Mutating a minibinder against Pcc1

The target was the transcription factor Pcc1 from a Desulfurococcaceae archaeon.

Target sequence: MRLGITYRVRADSSVLNALHRALVPEILSLPSTCTGEVSTTQSDLVILVECSSLSKLRAVNNNLIGLVILLLRIVGELSNDRDST

Starting minibinder: DEEEEEAMAIIEMAKEEFKEEFPEFDFEVEVEEEDNELRIRFRFKLPEGPPEGAAIVAEIALDIALEILELIEGALPEGTKIEFEVDIELDIQ

Backbone model:
């Protein structure tokens, strides 16, 4: 069984660079039953994860998406603060 | 094929169920059977929006896709090869 998740995030390059820097260590530390890649361009960040079982894919994904959600919330809070003058 | 038809039936039931909770939410699913392997691809394209909203919708999309996969895996014969892919596109302002 092959189970894969691909996220494609389109955002400003500064947001994508922050996500990329945070995600690389997580991708490098995946369990041996999973593989992952993270790459970025000027406008896209692509995260690919494959695992051999659903329980492992769900566990890996919870870590990755939790980090993505946290960073996206931080970016949103910073944008709101800057707009309040 | 019987595996493909059963998978499509589960997917249609799940889409109807999730429309009641998230009526603005939709997704595309492709199901193919090749060489005794069932290939299932979910595609979610989320609307443009602020990062907080996009993150919430992405979490929901993934939960939907994984829940559907669990139902399909449980309904299919043991030893069925499944290739599963979820494509989630986020457009952050």
């Amino acid at each position: 069984m092959r189970l894969g998740i691909t996220y494609r995030v389109r955002a400003d390059s500064s947001v994508l660079n922050a996500l990329h820097r945070a995600l690389v260590p997580e991708i490098l530390s995946l369990p041996s039953t999973c593989t992952g890649e993270v790459s970025t361009t000027q406008s896209d960040l692509v995260i690919l994860v494959e695992c051999s079982s659903l329980s492992k894919l769900r566990a890996v994904n919870n870590n990755l998406i939790g980090l993505v959600i946290l960073l996206l919330r931080i970016v949103g809070e910073l944008s709101n603060d800057r707009d309040s003058t | 094929d019987e595996e493909e038809e059963e998978a499509m039936a589960i997917i249609e039931m799940a889409k109807e169920e999730f429309k009641e909770e998230f009526p603005e939410f939709d997704f595309e699913v492709e199901v193919e059977e090749e060489d005794n392997e069932l290939r299932i691809r979910f595609r979610f394209k989320l609307p443009e929006g602020p990062p907080e909203g996009a993150a919430i919708v992405a979490e929901i999309a993934l939960d939907i896709a994984l829940e559907i996969l669990e139902l399909i895996e449980g309904a299919l014969p043991e030893g069925t090869k499944i290739e599963f892919e979820v494509d989630i596109e986020l457009d952050i302002q």

Every structure and effect described here was computed, and none was measured.

Round 1. I82S, in the binder's third strand, was predicted to bind worse. Serine kept the backbone hydrogen bond to target R2 but lost isoleucine's contact with target M1, probably being too small and polar to cover it. The starting design was kept.

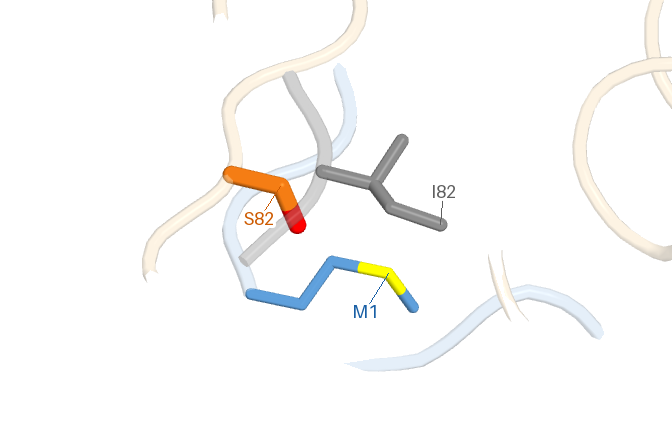
I82S near target M1, with the old side chain in gray, the new one in orange and target residues in blue. Dashes in these pictures mark polar contacts in a single prediction; the text goes by what most predictions agree on, which may be fewer bonds.

Round 2. L62S, in the binder's second helix, had a strongly positive predicted effect. Leucine had rested against target I5 and N61, whereas serine hydrogen-bonded to N61. Binder L66 now reached target I5 and L57, and binder E59 reached target I65, suggesting that a small polar residue let the helix settle closer. This became the best design so far.

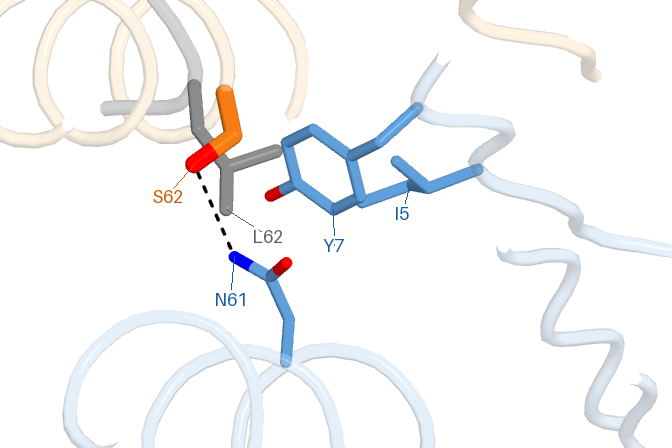
L62S with target I5, Y7 and N61.

Round 3. With V86I in the third strand, computed binding went down. Both side chains lay against target I5, and the backbone bonds to target G4 and T6 persisted, but binder I82 lost contact with target M1. The extra methyl group may have nudged the strand. V86 stayed.

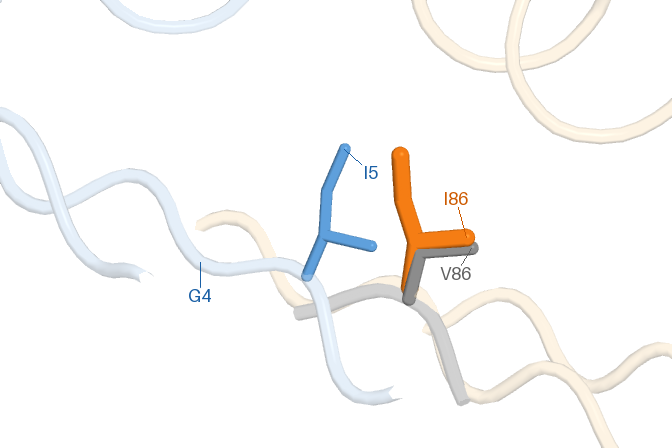
V86I with target G4 and I5.

Round 4. E70R+E85Q+L90E+I92E came out far behind in the prediction. No reliable complex emerged, so the new contacts were unknown. Binder E70 had formed a salt bridge with target R58, which arginine could repel. At the strand's end, L90 had covered target V9, and I92 target V9, A11 and L72, a nonpolar patch ill suited to glutamates. No single mutation could be blamed, and all were dropped.

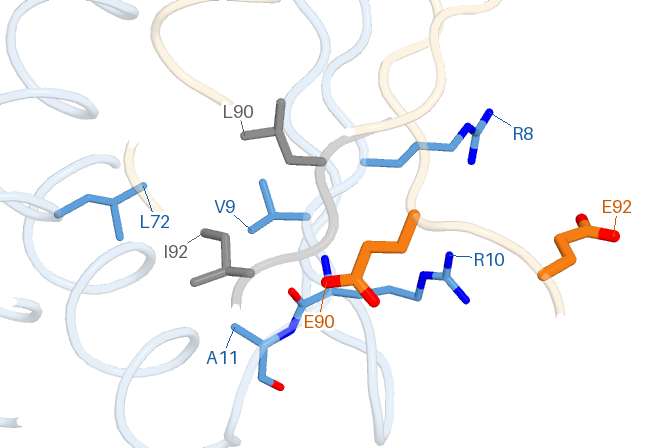
L90E and I92E, overlaid on the earlier design's pose, with target R8, V9, R10, A11 and L72.

Round 5. P51I+A61L+S62V+L69I, all in the second helix, was computed to be highly unfavorable. Binder V62 touched target Y7 but could not make serine's hydrogen bond to N61, and binder L66 lost target I5 and L57. Isoleucine at 51 kept target L72 but lost V75 and G76, while isoleucine at 69 only grazed target L3 and L54. Position 61 made no lasting contact either way. The helix apparently fitted less snugly, and the set was discarded.

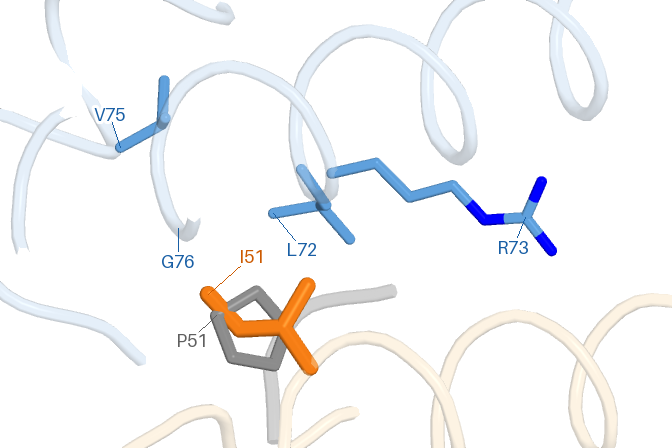
P51I with target L72, R73, V75 and G76.

Round 6. For E52N+D63L+E70D+F84Y, computed binding went down sharply. Neutral N52 lost the salt bridge to target R73, and the shorter D70 lost the one to target R58. Binder Y84 kept phenylalanine's contacts, including target L3, and position 63 still only brushed target N62. The lost charge pairs were a plausible cause, though burying tyrosine's hydroxyl might also have cost something. None was retained.

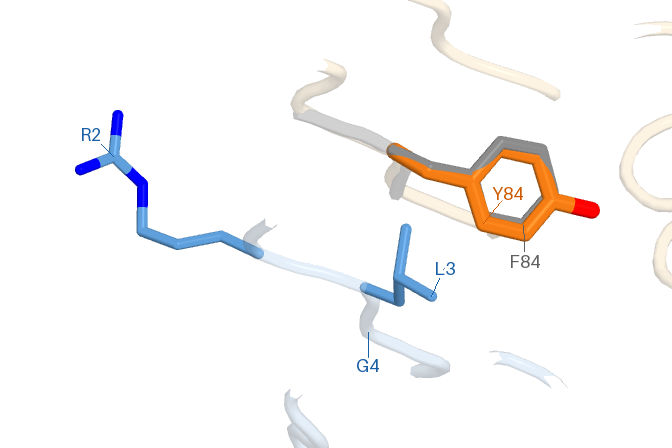
F84Y with target R2, L3 and G4.

Round 7. E83H+E85Q+E89D+L90I, along the third strand, came out ahead in the prediction. Binder Q85 settled against target G4 and gained a hydrogen bond to T6. H83 lay against target R2 without the former salt bridge, and D89 gave up the bridge to target R10, only skimming R8. I90 preserved the backbone bonds and the contact with target V9. The new hydrogen bond may have helped, but its share was not isolated. All four mutations joined L62S in the best design so far.

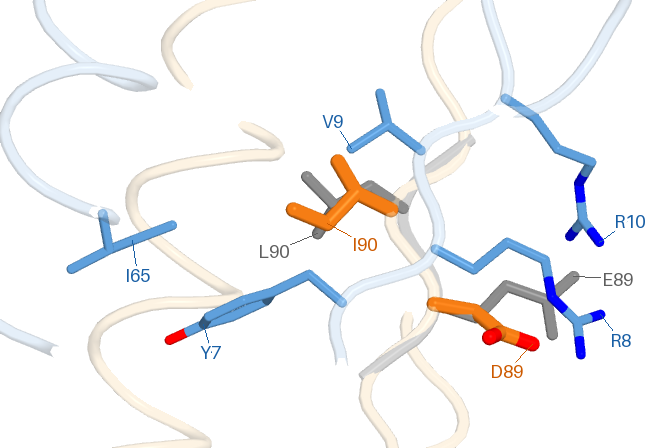
L90I and E89D with target Y7, R8, V9, R10 and I65.

Round 8. L66F+E73A+F84P+D91E was predicted to bind much worse. Proline, which has no backbone NH, lost position 84's bonds to target R2 and G4 and its contact with L3. Binder I82 also came away from target M1 and R2, so this end of the strand pairing appeared to have opened. F66 kept leucine's partners and added target N61, A73 scarcely reached target M1, and E91 made no lasting contact. The set was dropped.

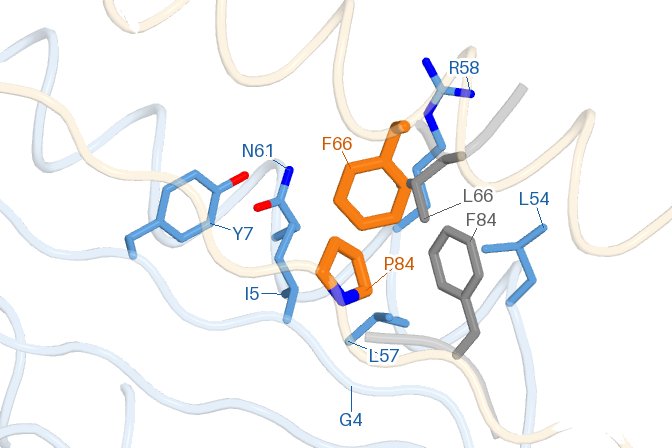
L66F and F84P with target G4, I5, Y7, L54, L57, R58 and N61.

Round 9. The predicted effect of I56D, in the second helix, was negative. Aspartate traded a nonpolar contact with target I69 for a salt bridge to target R73. Binder E52 lost that same arginine, and binder P51 moved from target L72 to G76. The new bridge thus seemed only to replace an existing one, at the expense of hydrophobic contact. I56 stayed.

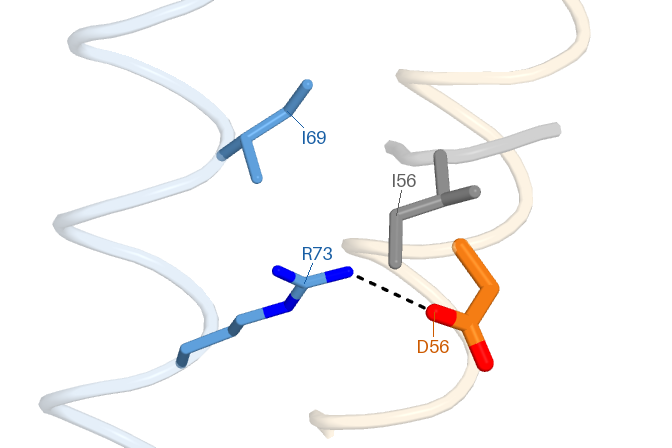
I56D with target I69 and R73.

Round 10. E52A+A55V+E59D+D89H was computed to be unfavorable. Binder V55 extended alanine's contact with target I69 to I65, V68 and L72, and H89 leaned on target R8. However, A52 could not form the salt bridge to target R73, and the shorter D59 lost target I69. These losses may have outweighed the added contacts, and the set was not kept.

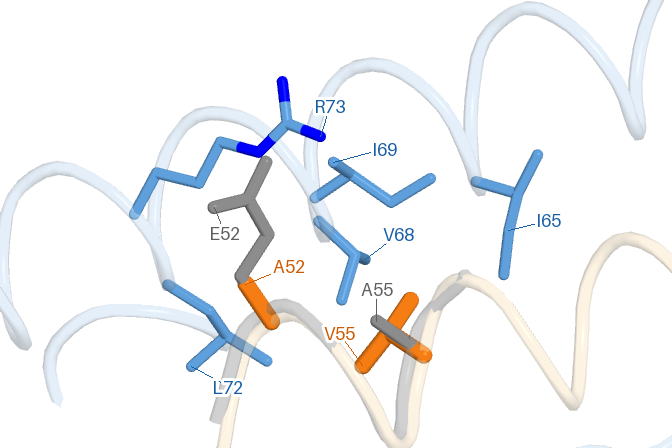
A55V and E52A with target I65, V68, I69, L72 and R73.

Round 11. F84V alone sent computed binding far down. Valine kept the backbone bond to target G4 but lost the one to R2 and the contact with L3. The binder shifted, taking its P51 off target L72 and its E52 off target R73. The phenyl ring probably helped fix the position of the whole binder, and F84 stayed.

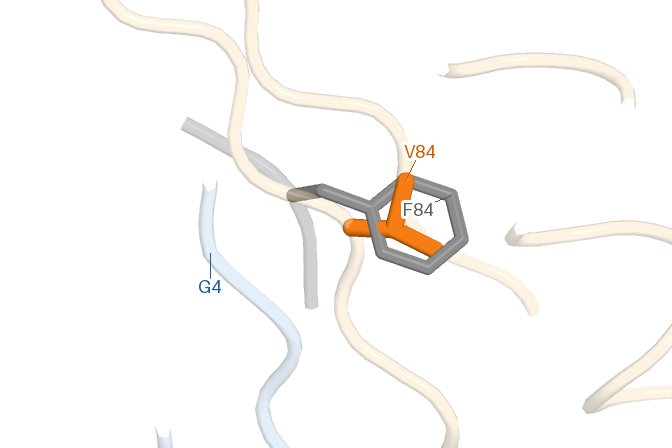
F84V near target G4, with the old binder overlaid on the new pose.

Round 12. E52V+I56M+L66K+I82R had a strongly negative predicted effect. Binder L66 had nestled among target I5, L54, L57 and R58. Lysine kept only R58 and hydrogen-bonded to target N62, presumably because its charge did not suit the hydrophobic site. R82 lost target M1, while V52 and M56 no longer engaged the target consistently. All were discarded.

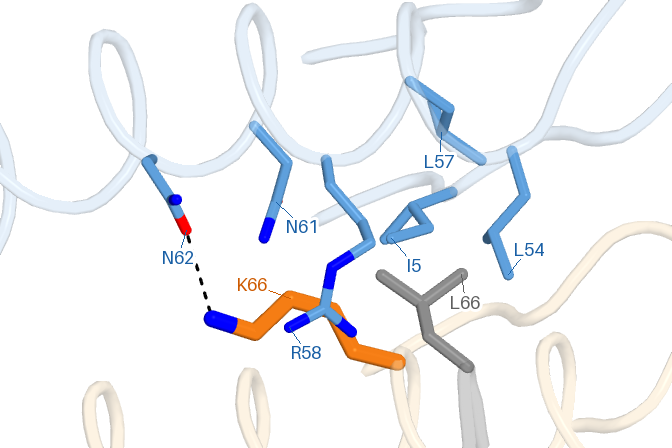
L66K with target I5, L54, L57, R58, N61 and N62.

Round 13. I88M, in the third strand, came out behind in the prediction. Methionine kept the backbone bonds to target T6 and R8 and the contact with Y7, so the contacts offered no explanation. Isoleucine's stronger preference for strands may have mattered, and it was retained.

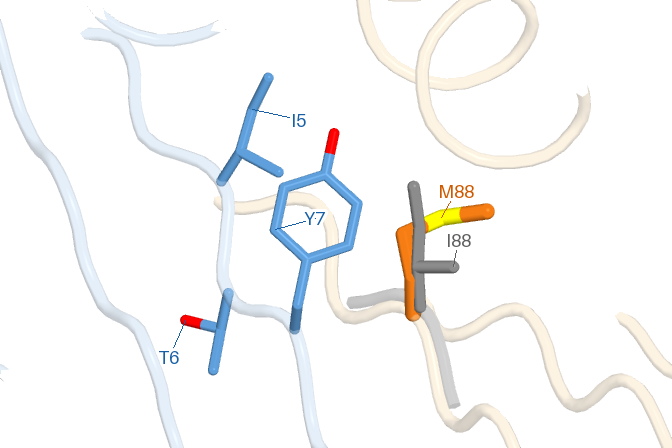
I88M with target I5, T6 and Y7.

Round 14. D91N, near the end of that strand, was predicted to bind worse. Both residues only grazed target R10, leaving the result unexplained by contacts, although removing a negative charge near arginine could have weakened a longer-range attraction. D91 stayed.

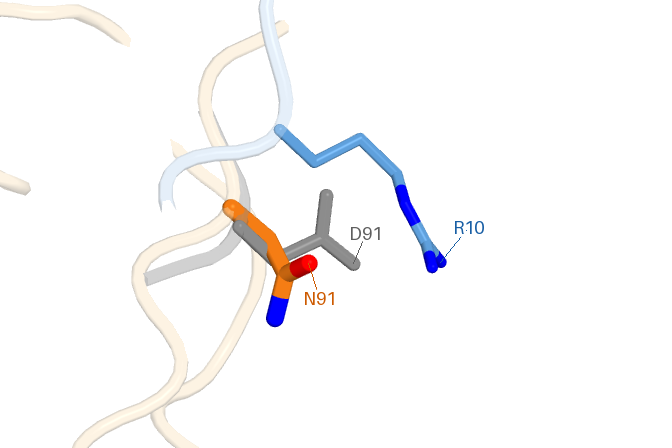
D91N with target R10.

Round 15. Computed binding went down with E52W+I56Y+D63L+Q85T. Binder W52 lay against target R73 without a salt bridge, Y56 hardly reached target I69, and T85 lost the hydrogen bond to target T6. Position 63 remained peripheral. A new bridge between binder D89 and target R8 apparently did not compensate, and the set was dropped.

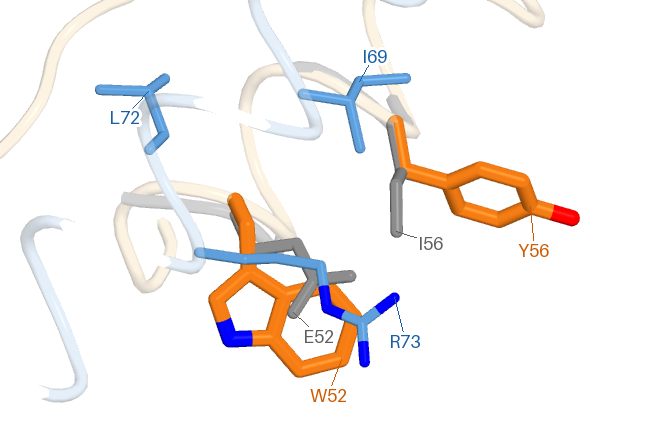
E52W and I56Y with target I69, L72 and R73.

Round 16. E52N, this time alone, was computed to be unfavorable. Asparagine lost the salt bridge and only brushed target R73 and G76, while binder I56 lost target I69. Glutamate's charge and reach probably held this end of the helix in place, so E52 stayed.

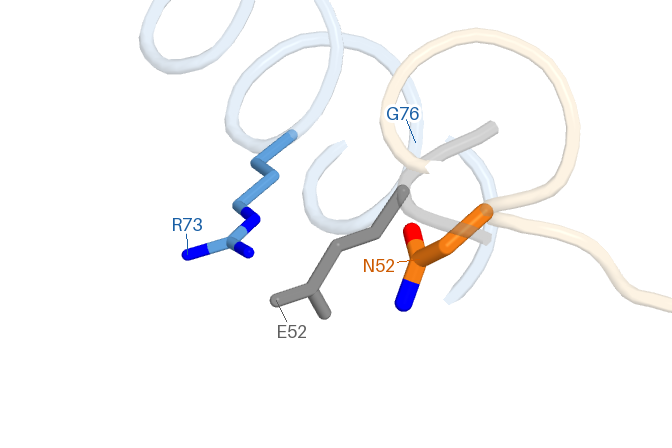
E52N with target R73 and G76, with the old binder overlaid on the new pose.

The best design overall came from round 7 and carried L62S+E83H+E85Q+E89D+L90I. It was predicted to bind far better than the start, with a confidently modelled interface.

Final minibinder: DEEEEEAMAIIEMAKEEFKEEFPEFDFEVEVEEEDNELRIRFRFKLPEGPPEGAAIVAEIASDIALEILELIEGALPEGTKIHFQVDIDIDIQ

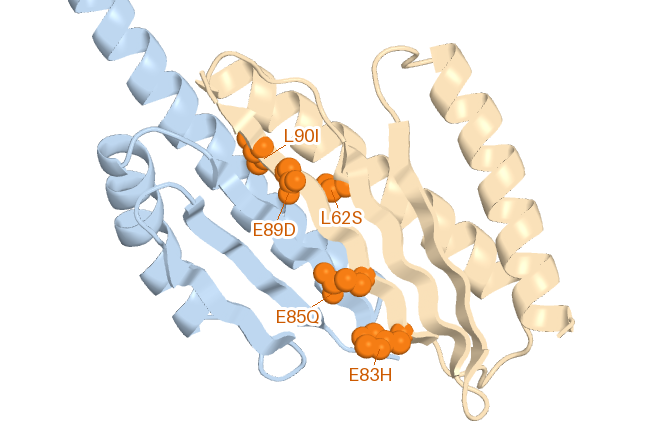
The final complex, with the target in pale blue, the binder in pale orange and side chains that differ from the start as orange spheres.

Against this target, the predictions favored a binder strand paired through its backbone with target R2 to R10, with nonpolar side chains at alternate positions: I82 on target M1, F84 on L3, V86 on I5, I88 on Y7, I90 on V9, and I92 on A11 and L72. Shape mattered, since valine at 84, isoleucine at 86 and methionine at 88 each lowered computed binding. Binder Q85, hydrogen-bonded to target T6, belonged to a favorable set that gave up salt bridges to target R2 and R10.

On the binder's helix, the predictions favored a small polar residue at 62, where serine finally hydrogen-bonded to target Y7 and N61 and gave the largest gain. They also favored keeping hydrophobic I56 against target I69, and E52 paired with target R73. Binder L66 among target I5, L54 and L57, and E70 beside target R58, looked worth preserving, although they were changed only in combinations. The changes to avoid were bulk at 62, loss of the ring at 84, neutral residues at 52 or 91, polar or charged residues on the nonpolar contacts, and probably proline within the paired strand.